Interviewer: Which surface of the target does this binder cover?

Designer: An exposed strand and the neighbouring helices and loops of phosphopantetheine adenylyltransferase from Sutterellaceae. The fourth strand of the 79-residue minibinder pairs with that strand, and its first helix lies alongside.

Interviewer: The target sequence is: MTIAIYAGTFDPFTLGHEDVLDRARQIFDEVIVAVAADTGRNTFFSFEERVDLARRSLAGIKGVRVVGFEGLLSEFVKATGASVLIRGVRNGSDFDYETRMACVNHALNSNVQTIFFPPINGTQSISGSLVREIHRLGGDVSAFVSPIVSQALEAKRSGAQE

The starting binder is: GVKYREEGKVSYYEYFDENGEISKVLIAVYNDKKEPVLYIALEMDSEKARKLAKKIFKKLVKKFGEDMKKVYERIFEGR

The predicted pose of the binder on its target:
């Protein structure tokens, strides 16, 4: 059994993230979507909201579970017994950076290898930051996120008016 | 040292340590439109790392077929 971790902020979880996960599921027996509590920046959704949105967006999908984690990713990876890290990469600059981080992660935990998924199926432009920007400007994000995430974004707009 | 190789839709770099042994492989897999669909960084700098890399590679062979199988055989069986 090979367990892979797909870690990120997921603010929010997008169809781009779903594409990476779907492709990873075709290779690995179990994929843990690991939502980071400690992002080093303000997030649009709280830690609990980001975990909930990912979990509900992936409900019913076999071989996948969503887990929140605090602290260092390398320590979380050791605790889970996962042997694969999954990263989404968008371009050549991201790949150079990500391969250096893969080397560091392997040095910190020799039981870990890294796999990178470039965007395919028209997901090249989908990012959490783009989704948040479109939403802030009053745009429709339904082409970029699940209905659950879209509803959560709209709920934030209604609450922000209060 | 670094060597670049290709097998059909799979291209890869072999990195060699001071003893001439493969210590890391970077792999890119392309679709029929020549778009990259996967990049793989496999560390092979220890017996444990090599064993894990081999296990992962077998799953990649199952997913990506003959081109990946030839890469696997060169790296793990072709010495």
């Amino acid at each position: 059994m090979t367990i892979a971790i797909y870690a990120g902020t997921f603010d929010p979880f997008t169809l781009g993230h779903e594409d990476v996960l779907d492709r990873a599921r075709q290779i690995f027996d179990e994929v843990i979507v690991a939502v980071a509590a400690d992002t080093g920046r303000n997030t649009f959704f709280s830690f609990e909201e980001r975990v909930d949105l990912a979990r509900r967006s992936l409900a019913g999908i076999k071989g996948v579970r969503v887990v929140g984690f605090e602290g260092l990713l390398s320590e979380f990876v050791k605790a889970t017994g996962a042997s694969v890290l999954i990263r989404g990469v968008r371009n050549g600059s991201d790949f150079d950076y990500e391969t250096r981080m893969a080397c560091v992660n392997h040095a910190l935990n020799s039981n870990v290898q890294t796999i990178f998924f470039p965007p395919i199926n028209g997901t090249q432009s989908i990012s959490g930051s783009l989704v948040r920007e479109i939403h802030r400007l009053g745009g429709d994000v339904s082409a970029f996120v699940s209905p659950i995430v879209s509803q959560a974004l709209e709920a934030k707009r209604s609450g922000a008016q209060e | 040292g670094v060597k670049y190789r290709e097998e059909g839709k799979v291209s890869y770099y072999e990195y060699f340590d001071e003893n001439g042994e493969i210590s890391k492989v970077l792999i890119a897999v392309y679709n029929d439109k020549k778009e990259p669909v996967l990049y793989i960084a496999l560390e092979m700098d220890s017996e444990k790392a090599r064993k894990l890399a081999k296990k992962i590679f077998k799953k990649l062979v199952k997913k990506f077929g003959e081109d990946m199988k030839k890469v696997y055989e060169r790296i793990f069986e072709g010495r």

What kind of evidence is there?

Designer: Every structure, and every verdict on whether binding rises, falls or holds, is computed rather than measured.

Interviewer: The first step pairs V37Y with I56Q. The binder's V37, on the pairing strand, hydrogen-bonds through its backbone to target R23, and its helix residue I56 rests against target V84 and Q113. Would binding get stronger?

Designer: No, it is predicted to weaken. Y37 keeps the bond and adds packing against target R23 and I120. Q56 bonds to the backbone of target S83 but leaves V84, and binder L38 and L42 lose contacts. A polar group may suit position 56 poorly, though either replacement could be responsible.

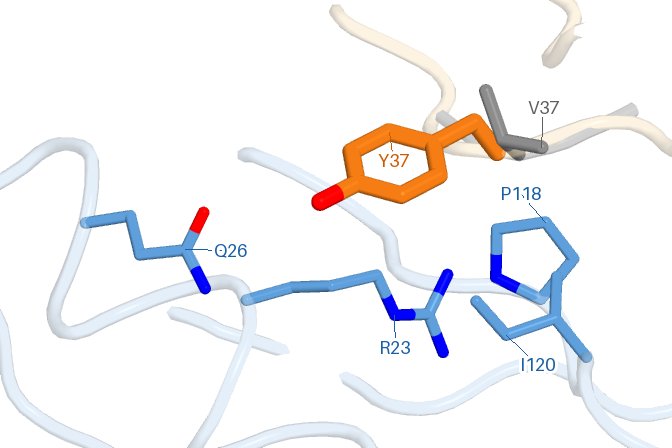
V37Y, with the old side chain in gray, the new one in orange, and target R23, Q26, P118 and I120 in blue. Here and below, any dashes link polar atoms that lie close in one sampled model; the text follows the consensus of the predictions, so the two can differ.

Interviewer: On the same strand, binder Y39 touches target V89, F95, F116 and P118, pairing its backbone with F116. After Y39L, how well does it bind?

Designer: Less well than the start, by prediction. Leucine keeps the backbone pairing but no longer reaches target V89. This hydrophobic patch may prefer a broad ring.

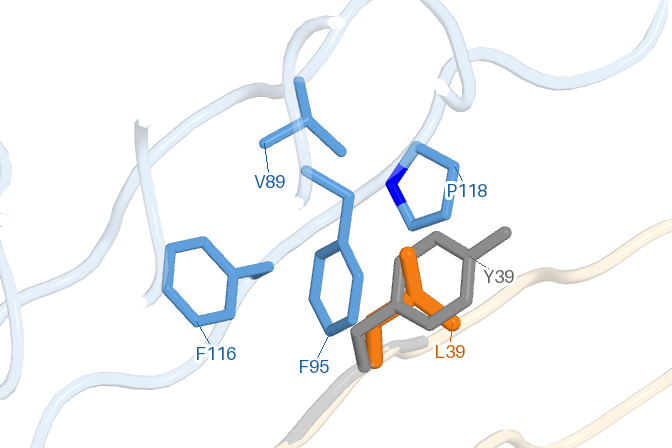
Y39L beside target V89, F95, F116 and P118.

Interviewer: D45, in a binder loop, hydrogen-bonds to target H106. Does D45S weaken binding?

Designer: No, modelled binding looks unaffected. Serine makes no lasting contact, which suggests the bond contributes little. The start remains the best design so far.

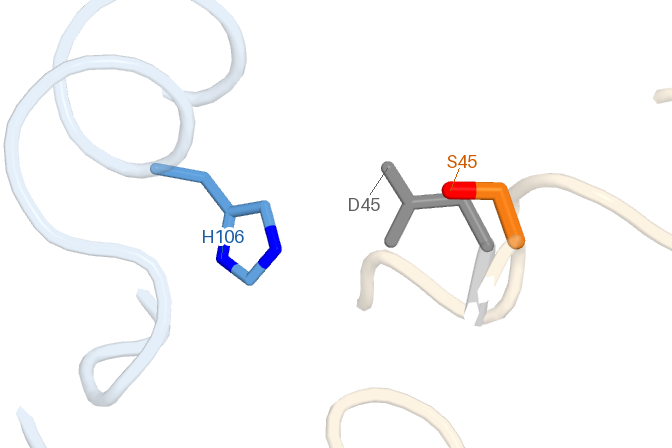
D45S beside target H106.

Interviewer: On the pairing strand, A41 shares a backbone bond with target T114, while E43 touches target H106 and bonds through its backbone to Q113. How do A41L and E43H together alter recognition?

Designer: Predicted recognition improves greatly, making this the best design so far. Both backbone bonds persist, H43 lies against target C103, H106 and Q113, and binder L26 now meets target F95. The histidine ring may fit the target helix better than a charged glutamate, but neither replacement can be credited alone.

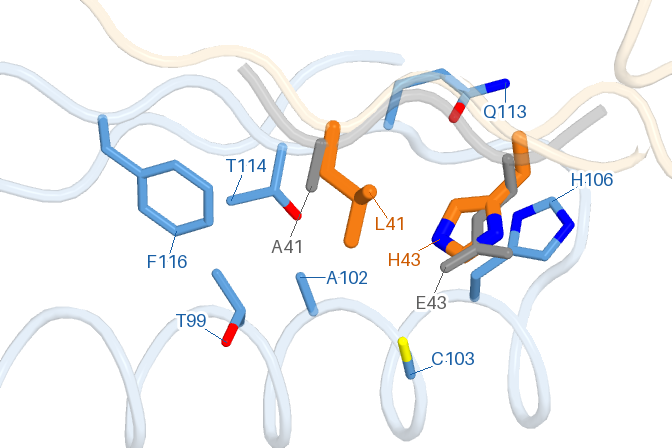
E43H and A41L with target residues including C103, H106, Q113 and T114.

Interviewer: Binder Y39 sits in its hydrophobic patch, and K55, on the helix, bonds to the backbone of target M1. What does adding Y39W and K55Y do to affinity?

Designer: It reduces predicted affinity, so both are dropped. W39 touches the same residues as tyrosine, and Y55 leans on target T2. Binder L52 loses target N111, and binder K59 loses both target T2 and its salt bridge to D29. Those losses or tryptophan's bulk could account for it.

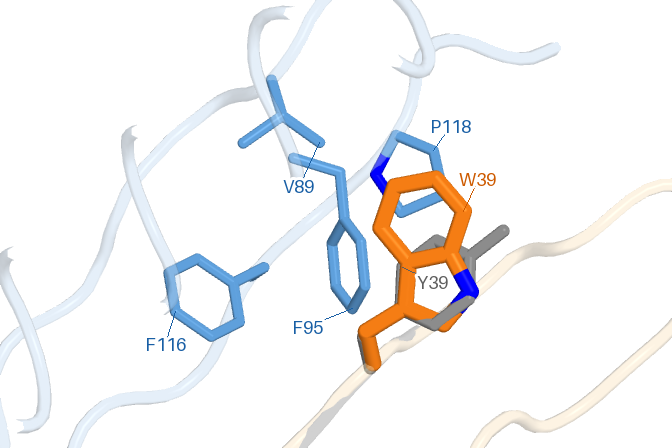
Y39W beside target V89, F95, F116 and P118.

Interviewer: A49, on the binder helix, makes a backbone hydrogen bond to target Q113. With A49S, would binding get stronger?

Designer: No, it is expected to stay about the same. The bond survives, presumably because it needs no particular side chain. Alanine stays.

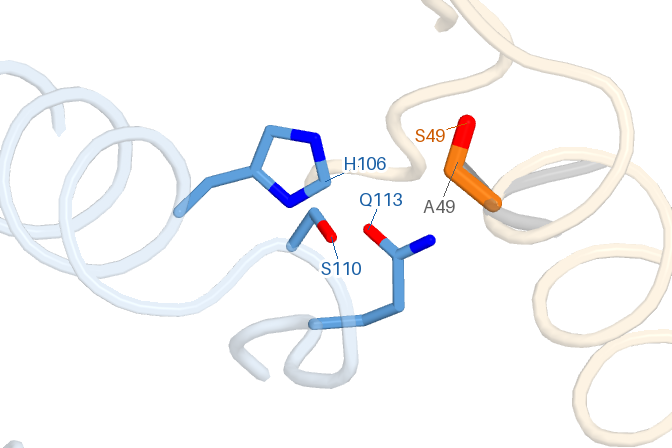
A49S near target H106, S110 and Q113.

Interviewer: In the best design so far, V37 touches target I120 besides its backbone bond to R23. How well does the binder bind after V37W?

Designer: Better than before, the prediction says, and W37 is carried forward. It keeps the bond and spreads over target R23, Q26 and F117. The large ring plausibly covers surface that valine cannot reach.

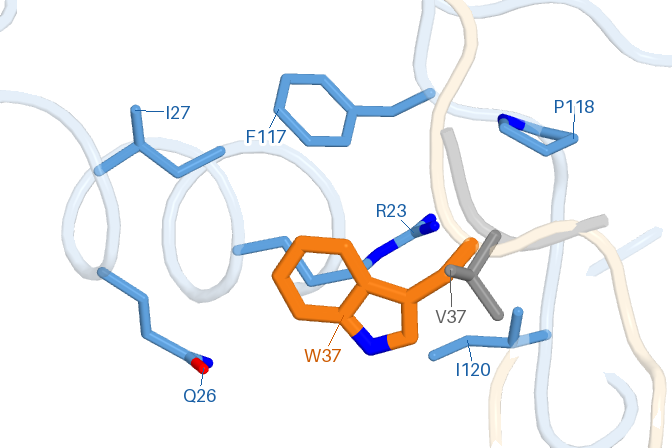
V37W among target R23, Q26, I27, F117, P118 and I120.

Interviewer: K24, on the binder's third strand, only grazes target C103. Does K24W weaken binding?

Designer: Yes, computed binding falls, so lysine stays. Tryptophan finds no stable partner on the target, and the contacts don't explain the loss.

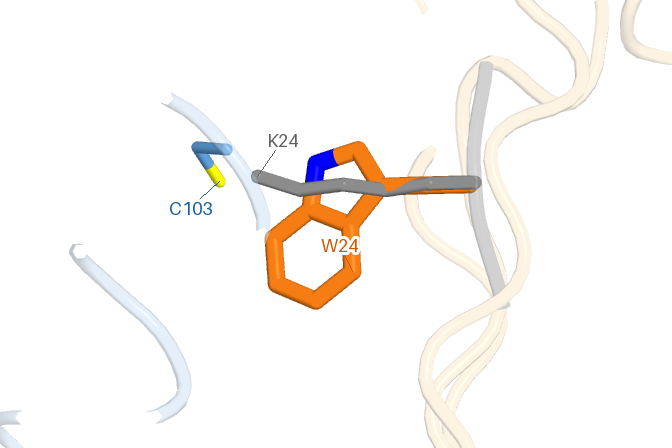
K24W near target C103.

Interviewer: With W37 present, binder Y39 touches target F95, F116 and P118. How does Y39L alter recognition in this setting?

Designer: Predicted recognition worsens again, and tyrosine stays. Leucine keeps the same partners and the backbone bond, so the earlier loss of target V89 is unlikely to be the whole explanation. A flat ring may simply fit more closely.

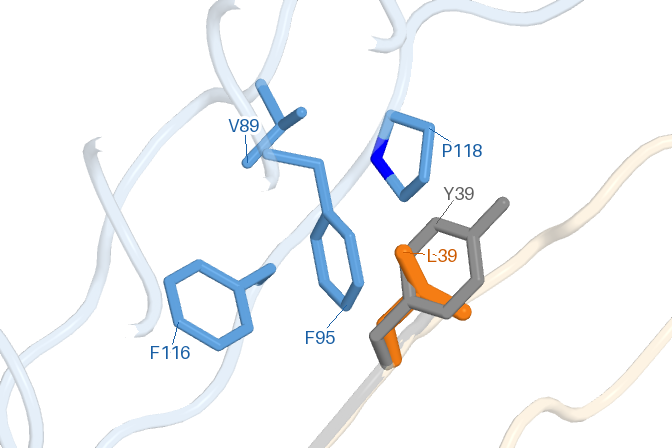
Y39L with target V89, F95, F116 and P118.

Interviewer: Binder I56 nestles against target V84 and Q113. What does I56T do to affinity?

Designer: It lowers the expected affinity and is not kept. Threonine only skims those residues. Together with the step containing I56Q, this suggests the position needs a sizeable nonpolar side chain.

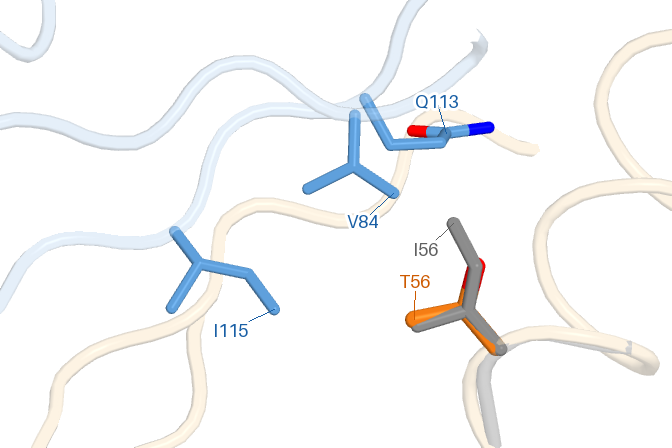
I56T beside target V84, Q113 and I115.

Interviewer: I40, on the pairing strand, touches target I115, while F57, on the binder helix, has no regular target contact. With I40A and F57M, would binding get stronger?

Designer: Yes, it is predicted to strengthen, and both join the best design so far. A40 just brushes target T114 and I115, and M57 makes no lasting contact, so the interface offers no clear reason. The binder's own strand and helix might settle together better, but the two effects cannot be separated.

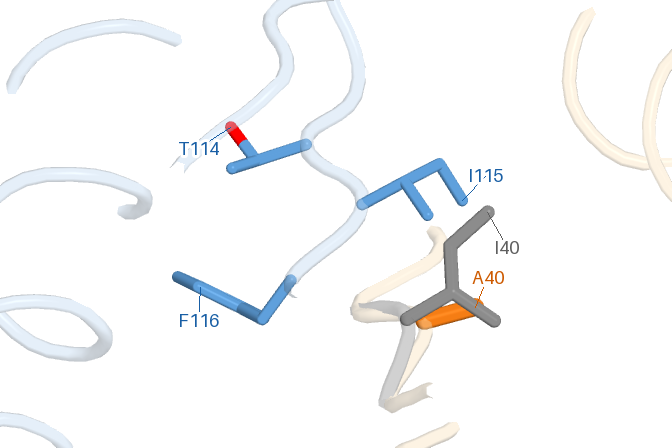
I40A beside target T114, I115 and F116.

Interviewer: K33, in a binder loop, hydrogen-bonds to target N121. After K33D, how well does it bind?

Designer: About as well as before, in the model. That bond disappears, along with binder E35's contacts to target I120 and N121, so these links seem dispensable. The replacement is not carried forward.

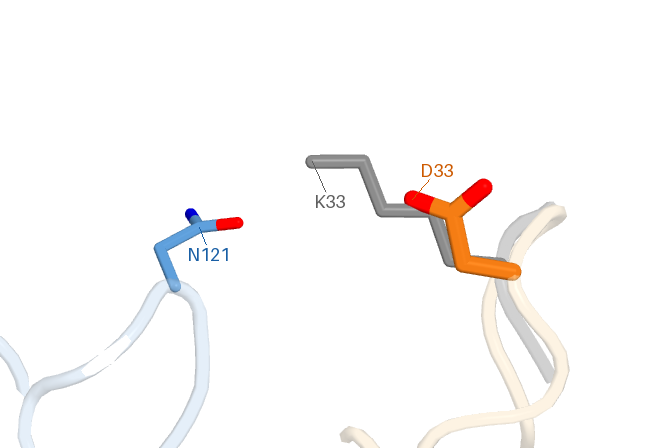
K33D near target N121.

Interviewer: Binder K55 now makes only glancing contact with target M1 and T2. Does K55L weaken binding?

Designer: No, predicted binding holds level. Leucine hardly reaches target T2, so the position is probably too peripheral to matter much. Lysine stays.

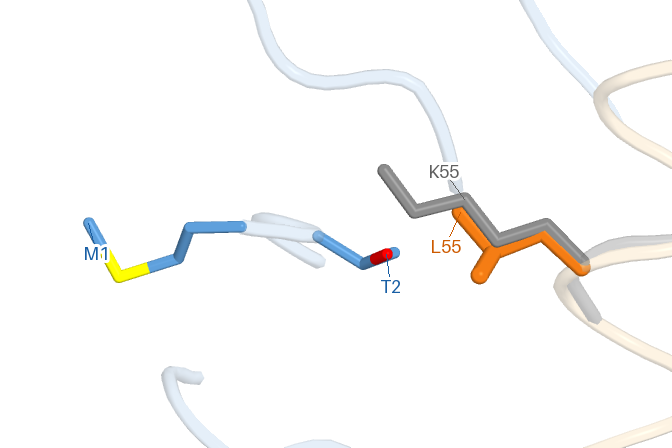
K55L near target M1 and T2.

Interviewer: And how does K55Y, replacing that same lightly engaged lysine, alter recognition?

Designer: Computed recognition is essentially unchanged, and lysine stays again. Tyrosine rests on target T2 and hydrogen-bonds to it, while binder K59 loses that residue and binder L52 loses target N111. Gains and losses may cancel. This points toward Y39W as the trouble in the earlier pair, though the surrounding design differs.

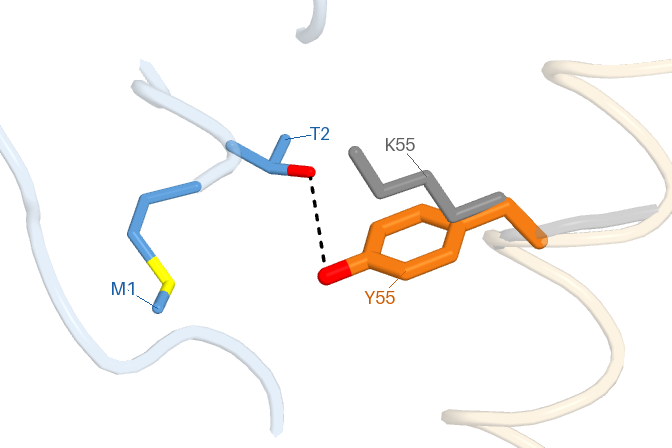
K55Y near target M1 and T2.

Interviewer: Binder W37 covers target R23, Q26 and F117, and binder Y39 covers target F95, F116 and P118. What do W37V and Y39F together do to affinity?

Designer: They leave predicted affinity about where it is, and neither is kept. F39 retains tyrosine's contacts, V37 shifts its packing to target I120, and binder L38 and K59 gain contacts while K33 and E35 lose some. Since tryptophan beats valine in the earlier step, phenylalanine may be compensating here, or tryptophan may matter less in this design.

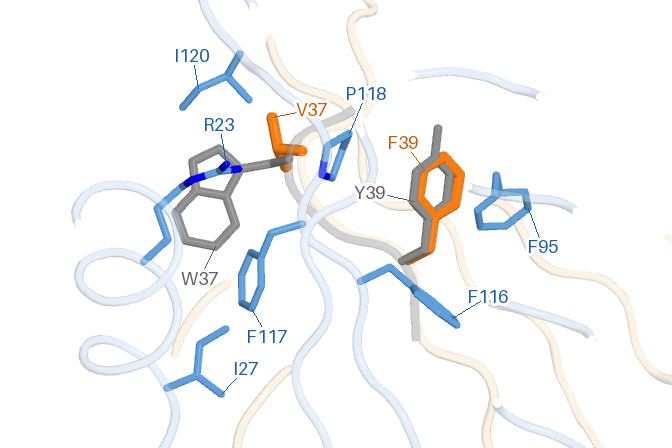
Y39F and W37V with target residues including R23, F95, F116, F117 and I120.

Interviewer: In the loop before the pairing strand, E35 touches target I120 and bonds to the backbone of N121, and binder P36 meets target P118. Would E35Y with P36L strengthen binding?

Designer: No, modelled binding weakens, so both are dropped. Y35 lies against target N121 and L36 still meets P118, but binder Y39 loses target P118 and binder K33 loses its bond. Proline's rigidity may help position the strand, although this step doesn't isolate it.

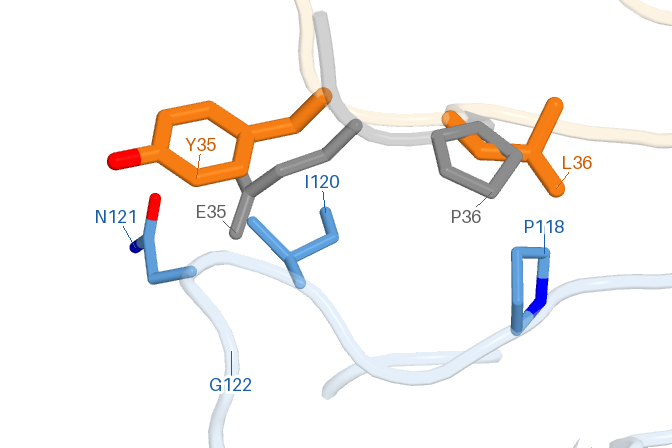
P36L and E35Y beside target P118, I120, N121 and G122.

Interviewer: Binder S23, on the third strand, has no consistent target contact, and K48, on the helix, just reaches target N111. After S23A and K48E, how well does it bind?

Designer: The prediction is about as well as before, and neither is kept. A23 stays unengaged and E48 still only grazes target N111, which may be why even a charge reversal is tolerated.

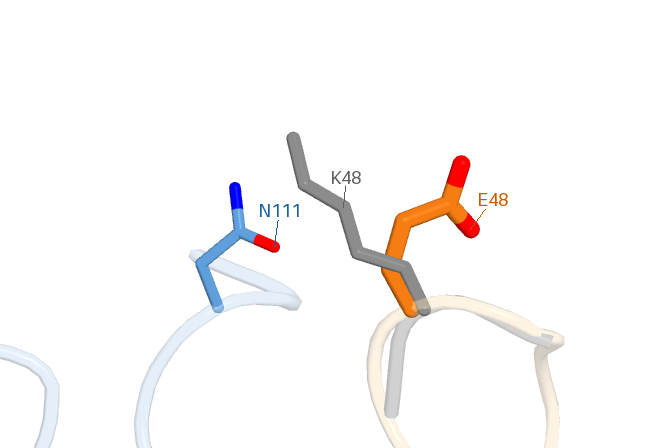
K48E near target N111.

Interviewer: Which design ranks best overall?

Designer: The one carrying V37W, I40A, A41L, E43H and F57M. It is predicted to bind far better than the start, and its interface is modelled with confidence.

Its sequence is: GVKYREEGKVSYYEYFDENGEISKVLIAVYNDKKEPWLYALLHMDSEKARKLAKKIMKKLVKKFGEDMKKVYERIFEGR

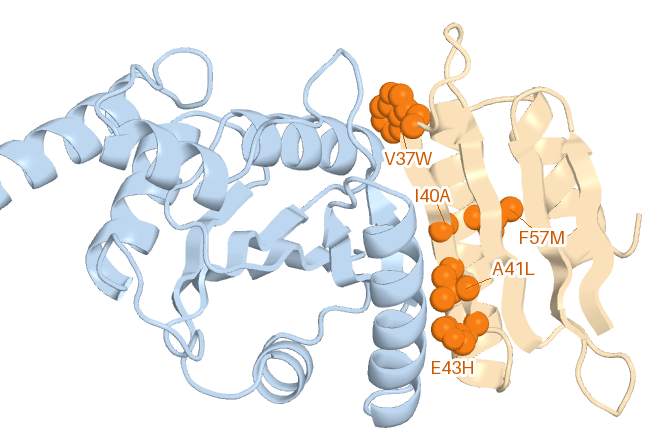
The whole final complex, with the target in pale blue, the binder in pale orange, and side chains that differ from the start as orange spheres.

Interviewer: What does this target want from a binder?

Designer: The predictions favor a strand whose backbone pairs with target T114 and F116, with rings along its length. Binder position 39 does well with tyrosine against target F95, F116 and P118, and phenylalanine looks acceptable. Tryptophan at 37 can help by covering target R23, Q26 and F117. Histidine at 43, by target C103 and H106, is favored together with leucine at 41, as is alanine at 40 together with methionine at 57. On the binder helix, isoleucine suits position 56 against target V84, with binder L52 and L60 extending the nonpolar face.

The predictions argue against leucine and probably tryptophan at binder position 39, polar residues at 56, tryptophan at 24, and E35Y combined with P36L. Replacements at the rim, at binder positions 33, 45, 48, 49 and 55, make little computed difference, even when they add or remove a hydrogen bond.